# Fitting a helical minibinder to a START domain protein

How can two helices satisfy a surface that mixes aromatic rings, aliphatic side chains, carboxylates and exposed backbone? Covering nonpolar atoms is generally favorable, but polar groups that lose their water need new partners. This site on a START domain-containing protein from Agaricomycetes poses that problem for a 65-residue minibinder.

Target sequence: MASRDNSLTERRNSAASVDQIKLNEAHPPKQNAIEAFNVILPTIKKEILKSRAHWDKHEPRMWARASKLSDDELTAFTIENDLVEVRSAPTSYGYIVFGKIRIPAVNDEEGEGFVHVRIHDPPNRGNADVIFHSLFTDEIRDDPDLPPVNYRAIQTVDKPLEFFNE

Starting binder: MTFSFFARLSLEIILSLEDAAEEVAQSGLLSEEDKRKIIRELQDLVAAVVKVQNEMSYPMSKLEQ

Backbone model:
Amino acid sequence: MASRDNSLTERRNSAASVDQIKLNEAHPPKQNAIEAFNVILPTIKKEILKSRAHWDKHEPRMWARASKLSDDELTAFTIENDLVEVRSAPTSYGYIVFGKIRIPAVNDEEGEGFVHVRIHDPPNRGNADVIFHSLFTDEIRDDPDLPPVNYRAIQTVDKPLEFFNE
Amino acid sequence: MTFSFFARLSLEIILSLEDAAEEVAQSGLLSEEDKRKIIRELQDLVAAVVKVQNEMSYPMSKLEQ
Repeated sequence: MASRDNSLTERRNSAASVDQIKLNEAHPPKQNAIEAFNVILPTIKKEILKSRAHWDKHEPRMWARASKLSDDELTAFTIENDLVEVRSAPTSYGYIVFGKIRIPAVNDEEGEGFVHVRIHDPPNRGNADVIFHSLFTDEIRDDPDLPPVNYRAIQTVDKPLEFFNE
Repeated sequence: MTFSFFARLSLEIILSLEDAAEEVAQSGLLSEEDKRKIIRELQDLVAAVVKVQNEMSYPMSKLEQ
């Protein structure tokens, strides 16, 4: 471990560092992104359902805008119809890709609802698989020095697709 | 401990594993079979990091009140 720590330290200055990730502008998905998201779609749906089942037991309920939806309704989206925007950046091994996915069953006083996800799209998918990273959870704070007072898993149309570490 | 710190650390680890995958993919010394095997093992490590990160992202009991 420590005897090989120089490779991790030296590589922090490489293109793989988080600070060096340069996302392109948000745009509609092109064919490569559509294919990558379709590969990982079942996992995205599973992670959404797992997140709601885990987090909405107590307040604040980060999936509150979907509280009336069945599992099937919550995950009734498709990539072709509902992936409305992507942003990507190259990494040392493929691309890190962010997606904004509409949840068609969500339409309330805040309008439409979207989830933001981060995935990795490797080169040569036959040798490697698309990997799910995370769902974005917006943290709502009254005071930046205190813990969040609310969490939101479902974003509004106005929420831009931005980089997140989660 | 903060989720922001662990999220950033987790992503740094994932990116380092991707660096390793690229080095393996470009090796002139490994057979294609060995490259596929090693890259899949590196991806399994990425999946494990993702799992830990997602489990640590729970806003534990801080907002139960």

Every structure and binding effect described here is predicted by computation, not measured. Each trial compares one mutation with the parent sequence, the best design up to that point.

## Helix 2 and the binder's tail

Problem: What does S57K, late in helix 2, do to the starting binder?

Solution: Predicted binding is improved, and S57K enters the parent sequence. Ser57 only grazes target Trp55, whereas Lys57 forms a salt bridge with target Glu166, hydrogen bonds to the backbone of Leu135 and rests against Thr137. Lysine's length and charge probably let it engage partners beyond serine's reach.

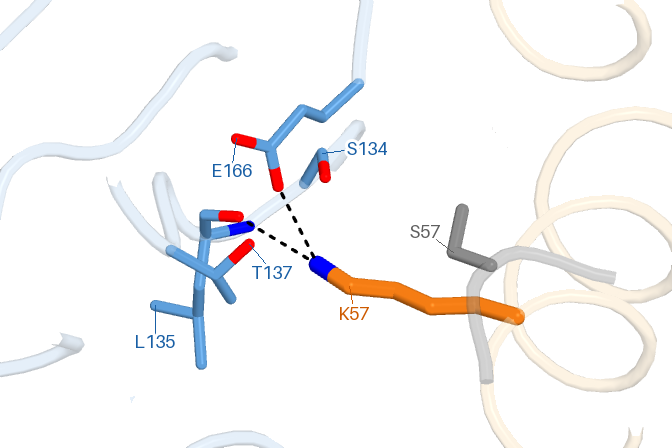
S57K near target Leu135, Thr137 and Glu166, with the old side chain gray, the new one orange and target residues blue. Each close-up shows one of several predicted models, with close polar atoms joined by dashes; the discussion ignores those that don't recur across predictions.

Problem: How does N54M fare, one turn earlier?

Solution: Predicted affinity falls, so Asn54 stays. Its amide hydrogen bonds to the backbone of target His133, while methionine merely brushes Glu47, His133 and Ser134. Loose nonpolar contact seems a poor substitute for satisfying an exposed strand backbone.

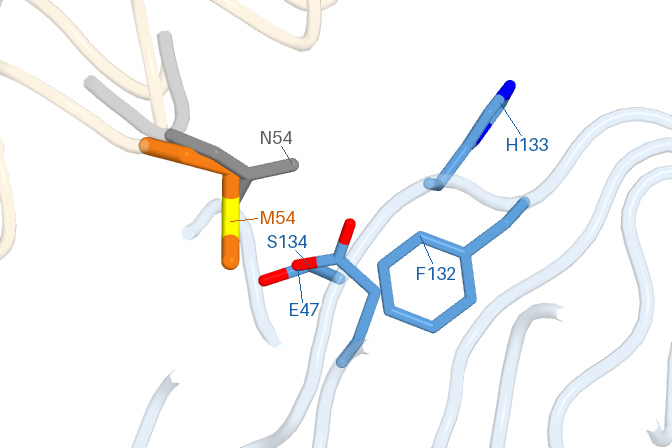
N54M beside target Glu47, His133 and Ser134.

Problem: Does I39L, an exchange of isomers in helix 2, matter?

Solution: It is predicted to be neutral, and Ile39 is kept. Both side chains lie against target Tyr93, suggesting that the ring accepts either branching pattern.

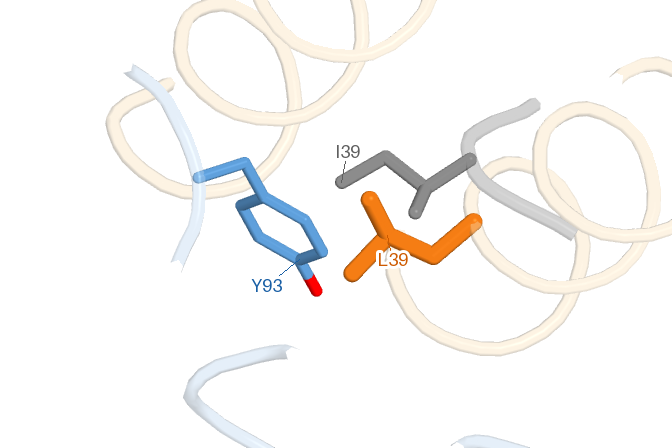
I39L next to target Tyr93.

Problem: What follows from Q65R at the binder's C-terminus?

Solution: Predicted binding is essentially unchanged, and Gln65 remains. Neither residue holds a lasting contact with the target. Some packing shifts elsewhere, including binder Lys57 leaving target Thr137, with no evident net effect.

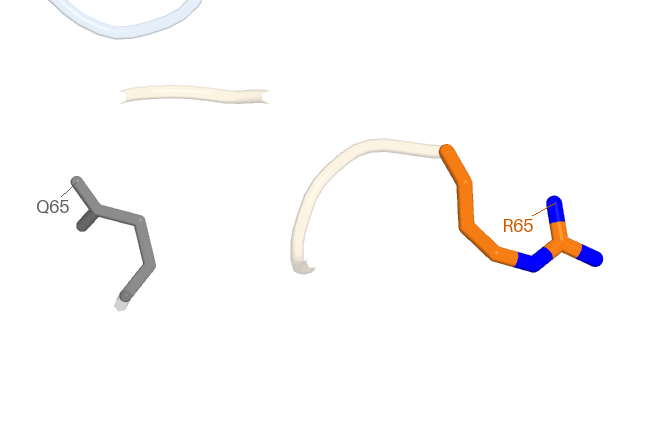
Q65R with the old binder laid onto the new pose and no target residue close enough to draw.

## The target-facing side of helix 1

Problem: What happens when E18Y replaces a carboxylate with a phenol?

Solution: Predicted affinity rises, and E18Y is carried forward. Binder Glu18 hydrogen bonds to target Thr91 and His120 while touching Tyr93 and His120. Tyr18 keeps that packing and the His120 bond, but trades Thr91 for a hydrogen bond to target His133. A ring tipped with a hydroxyl plausibly suits these aromatic, partly polar neighbors without burying a charge.

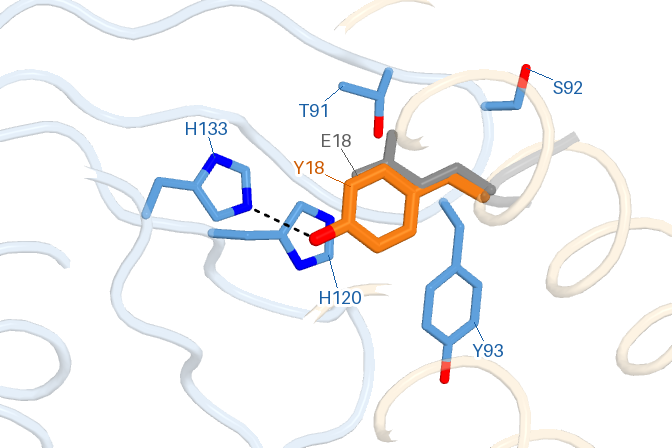
E18Y among target Thr91, Tyr93, His120 and His133.

Problem: E12D keeps the charge and removes one methylene. What is the effect?

Solution: The mutation is predicted to be deleterious, so Glu12 stays. Aspartate still hydrogen bonds to the backbone of target Val18 but lacks glutamate's packing against Ser17 and Val18. Binder Asn54 and Lys57 also lose their bonds to the target backbone, perhaps because the shorter side chain shifts the whole binder.

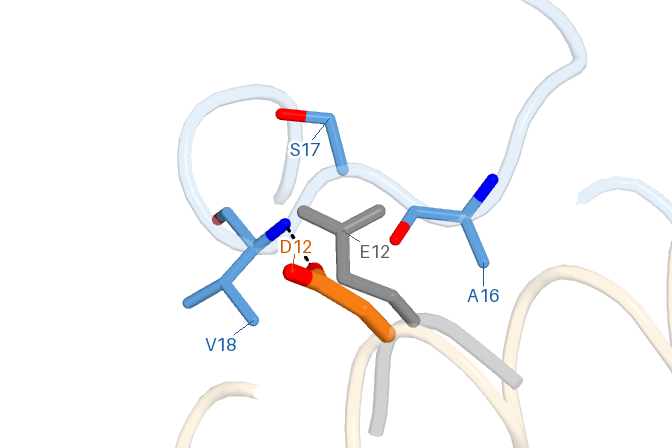
E12D alongside target Ala16, Ser17 and Val18.

Problem: How does the design respond to R8V, which introduces a compact hydrophobic residue?

Solution: Predicted binding is reduced, and Arg8 is retained. Arginine lies against target Val18 and forms a salt bridge with target Asp19. Valine gives up both and touches target Asn165 instead, while binder Glu12 and Asn54 lose hydrogen bonds. Reach, positive charge or both appear to matter here.

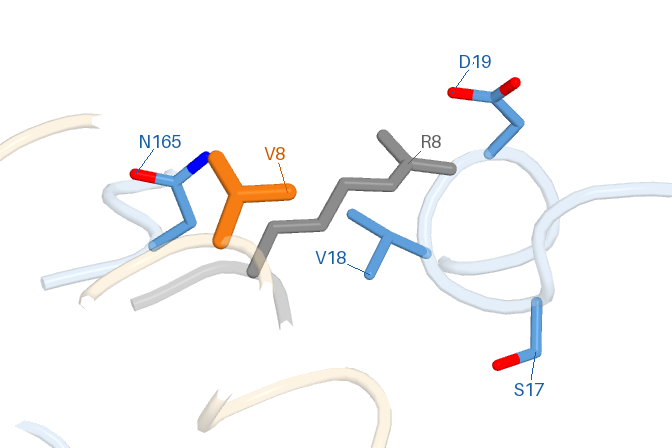
R8V near target Val18, Asp19 and Asn165.

## Helix 2 and the N-terminus

Problem: What comes of A47R, midway along helix 2?

Solution: There is a predicted gain, and A47R joins the parent sequence. Alanine has no persistent partner, but arginine pairs with target Asp129 and leans on Ile131. Binder Arg40 also gains a hydrogen bond to the backbone of target Gly126. Arginine's charged tip and aliphatic stem seem well matched to an acid beside a hydrophobic residue.

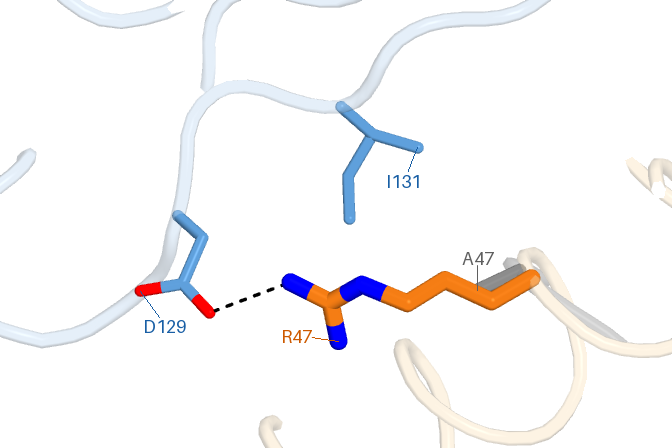
A47R with target Asp129 and Ile131.

Problem: Does T2S, in the binder's opening loop, make a difference?

Solution: Predicted affinity holds steady, and Thr2 stays. Neither residue engages the target consistently, so the methyl group probably has little to contribute.

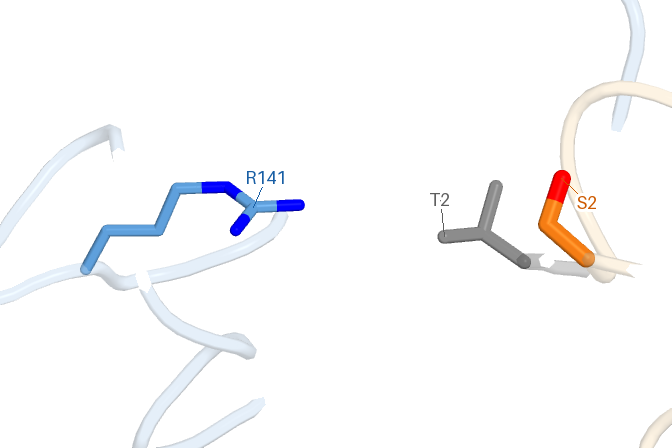
T2S shown with target Arg141.

Problem: What about R36I, early in helix 2?

Solution: The change is predicted to be neutral and is not adopted. Arginine and isoleucine both rest against target Asn127, a contact that apparently needs no charge.

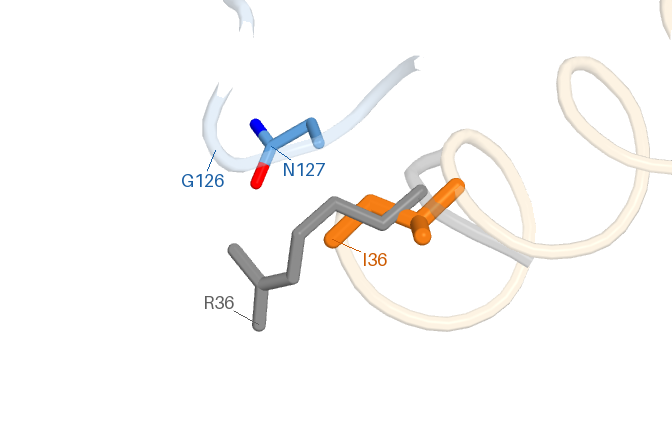
R36I beside target Gly126 and Asn127.

## Along helix 1

Problem: A7L enlarges a nonpolar side chain. How does it fare?

Solution: The predicted loss is large, and Ala7 stays. Alanine sits against target Asn165, whereas leucine meets Glu166. Binder Leu11 loses its packing with target Arg118 and Phe163, and binder Glu12 its bond to the backbone of target Val18. The extra bulk likely props the helix away from the surface, disturbing contacts beyond the mutation itself.

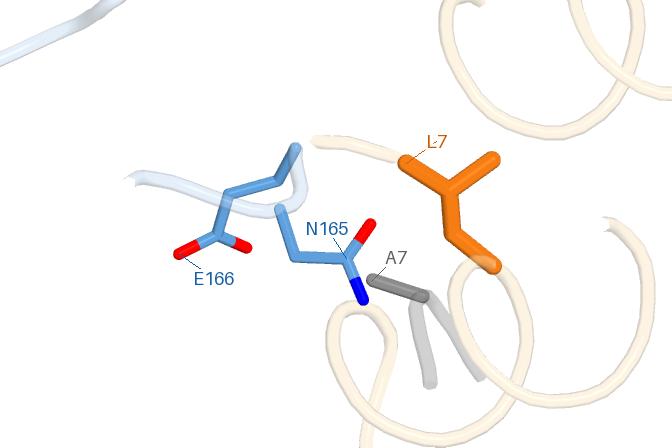
A7L near target Asn165 and Glu166, with the old binder laid onto the new pose.

Problem: What does an amide do in the middle of this helix, as in L15Q?

Solution: It is predicted to diminish binding, so Leu15 remains. Leucine nestles among target Ser17, Val18, Ile21 and Thr91, while glutamine only skims Ile21, Thr91, Ser92 and Ile96. Binder Leu11 also parts from target Arg118. This largely nonpolar patch probably offers an amide too little in return for shedding water.

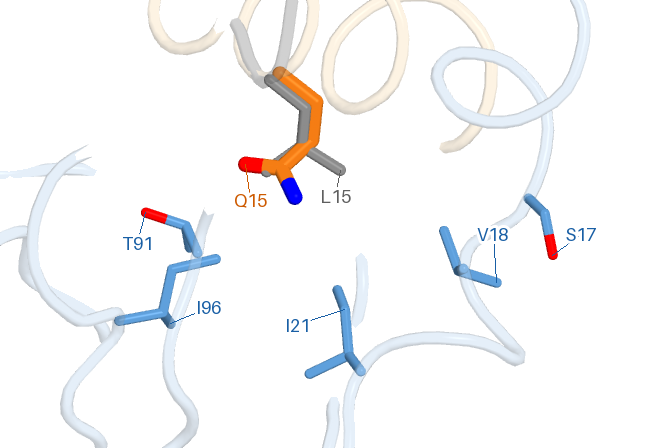
L15Q among target Ser17, Val18, Ile21, Thr91 and Ile96.

Problem: What results when D19S removes a negative charge from the binder?

Solution: Predicted binding is about unchanged, and the binder keeps Asp19. Aspartate and serine each hydrogen bond to target Ser92, so the charge seems dispensable.

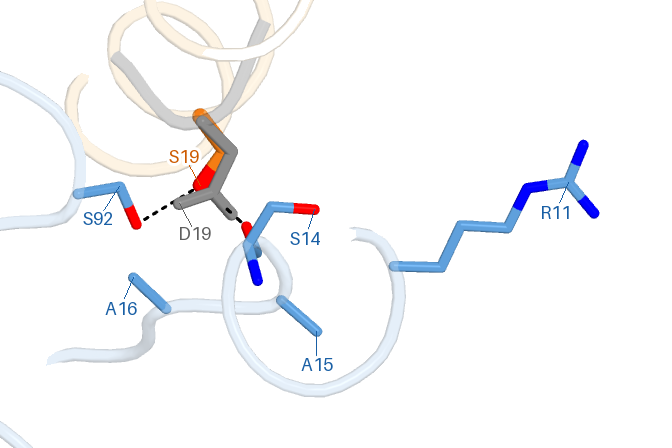
D19S near target Arg11, Ala15 and Ser92.

Problem: And if D19F puts an aromatic ring there?

Solution: This too is predicted to be neutral and is not kept. Phenylalanine replaces the hydrogen bond with packing against target Arg11, Ala15 and Ser92. Since three quite different side chains fare alike, the position appears permissive.

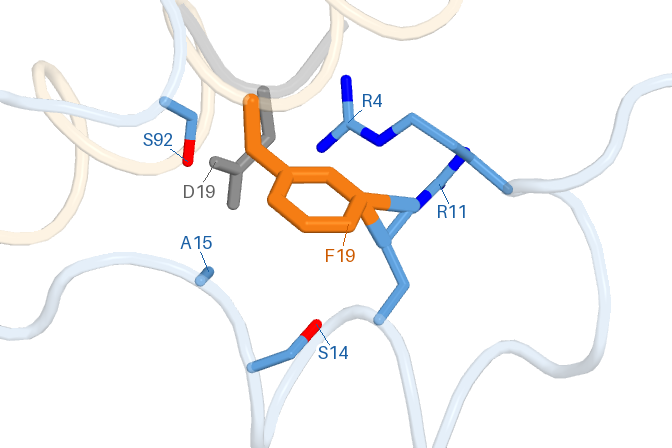
D19F beside target Arg11, Ala15 and Ser92.

## Toward either end of helix 2

Problem: What is the effect of S61K, near the binder's C-terminus?

Solution: It is predicted to boost binding and becomes part of the parent sequence. Serine makes only glancing contact with target His54, Trp55 and His58. Lysine lies along target Trp55, Thr137 and Tyr151, forms a salt bridge with Glu139, and hydrogen bonds through its own backbone to Tyr151. Filling the space by the two aromatic rings may account for the benefit.

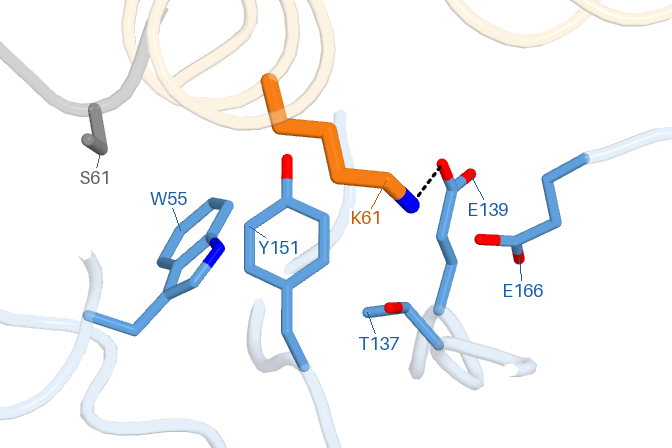
S61K among target Trp55, Thr137, Glu139 and Tyr151, with the old binder laid onto the new pose.

Problem: How does the charge reversal R40E turn out?

Solution: Predicted affinity stays about level, and Arg40 is retained. Arginine forms a salt bridge with target Asp129 and hydrogen bonds to the backbone of Gly126 and Asn127, whereas glutamate finds no stable partner. The contacts do not explain why this is tolerated.

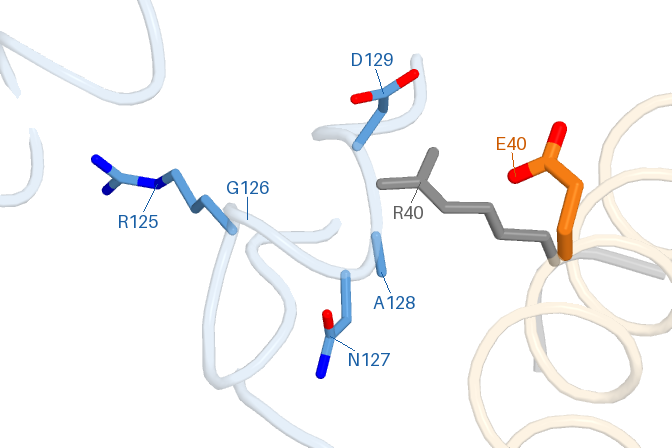
R40E by target Gly126, Asn127 and Asp129.

Problem: What happens when K61L makes position 61 nonpolar?

Solution: No clear predicted gain or loss results, so Lys61 stays. Leucine drops the contacts with target Glu139 and Thr137 but preserves the packing against Trp55 and Tyr151, along with the backbone hydrogen bond. This suggests that the shared contacts matter more than the salt bridge.

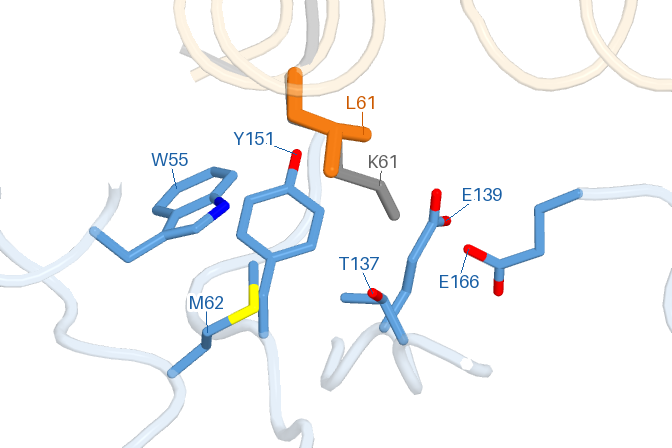
K61L with target Trp55, Thr137, Glu139 and Tyr151.

## Charged positions on helix 1

Problem: R8K exchanges one basic residue for another. What follows?

Solution: Predicted binding is effectively unchanged, and Arg8 remains. Lysine reproduces arginine's packing against target Val18 and Asn165 and its salt bridge with target Asp19. Together with R8V, this points to a preference for a long, positive side chain of either kind.

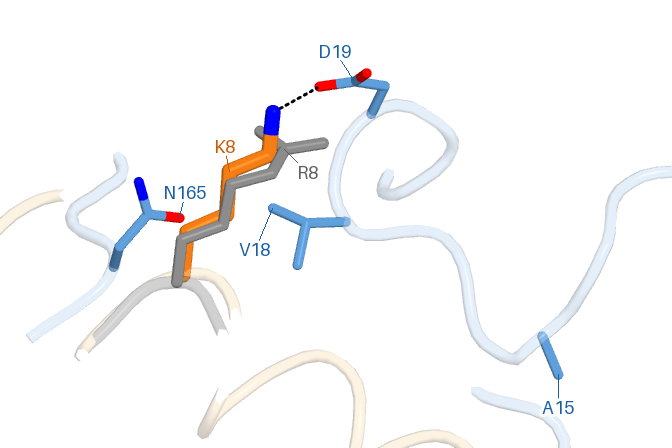
R8K near target Val18, Asp19 and Asn165.

Problem: What does E22G do by removing a side chain altogether?

Solution: The mutation is predicted to be neutral, and Glu22 is kept. Glutamate rests on target Ser92 and Tyr93, which glycine scarcely reaches. Binder Ala25 now meets target Tyr93, and binder Lys57 hydrogen bonds to target Ser134, which may compensate.

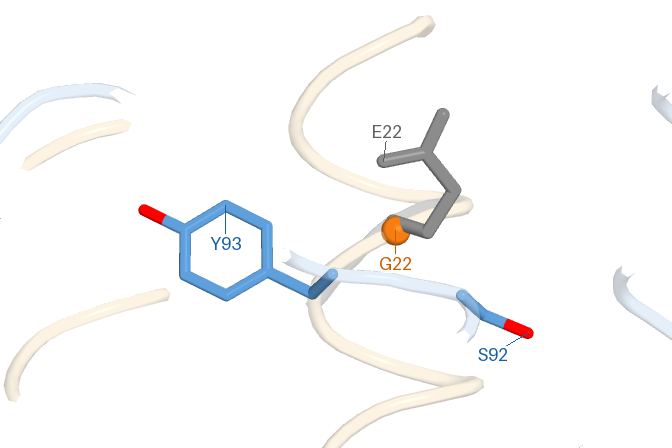
E22G beside target Ser92 and Tyr93.

## The whole interface

The best design combines E18Y+A47R+S57K+S61K, and its predicted binding is greatly improved over the start, with a confidently modelled interface.

Final binder: MTFSFFARLSLEIILSLYDAAEEVAQSGLLSEEDKRKIIRELQDLVRAVVKVQNEMKYPMKKLEQ

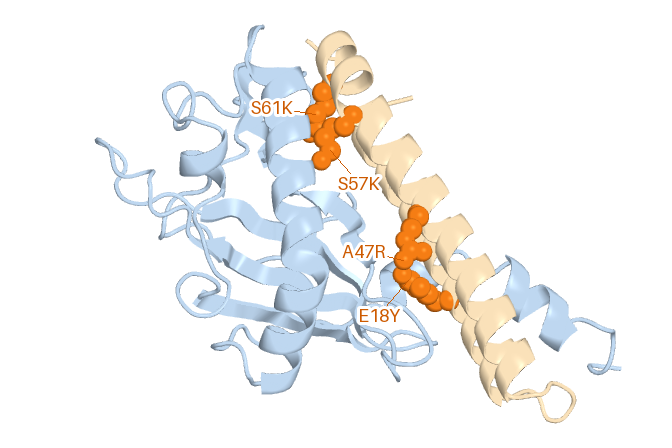
The final complex, with the target pale blue, the binder pale orange and the side chains of E18Y+A47R+S57K+S61K as orange spheres.

On binder helix 1, the predictions favor a small residue at position 7, arginine or lysine at 8 facing target Asp19, and glutamate at 12 against target Val18. They also favor hydrophobic leucine at 15, by target Val18 and Ile21, and tyrosine at 18, among target Tyr93, His120 and His133.

On helix 2, they favor arginine at 47 for target Asp129 and Ile131, asparagine at 54 for the backbone of target His133, and lysine at 57 for target Glu166 and the Leu135 backbone. Position 61 does best with enough aliphatic surface to cover target Trp55 and Tyr151, which lysine and leucine both supply. Binder positions 2, 19, 22, 36, 39, 40 and 65 tolerate the substitutions tried.

The changes to avoid, by these predictions, are shortening Glu12, making position 15 polar, replacing Arg8 or Asn54 with a nonpolar residue and, above all, adding bulk at position 7.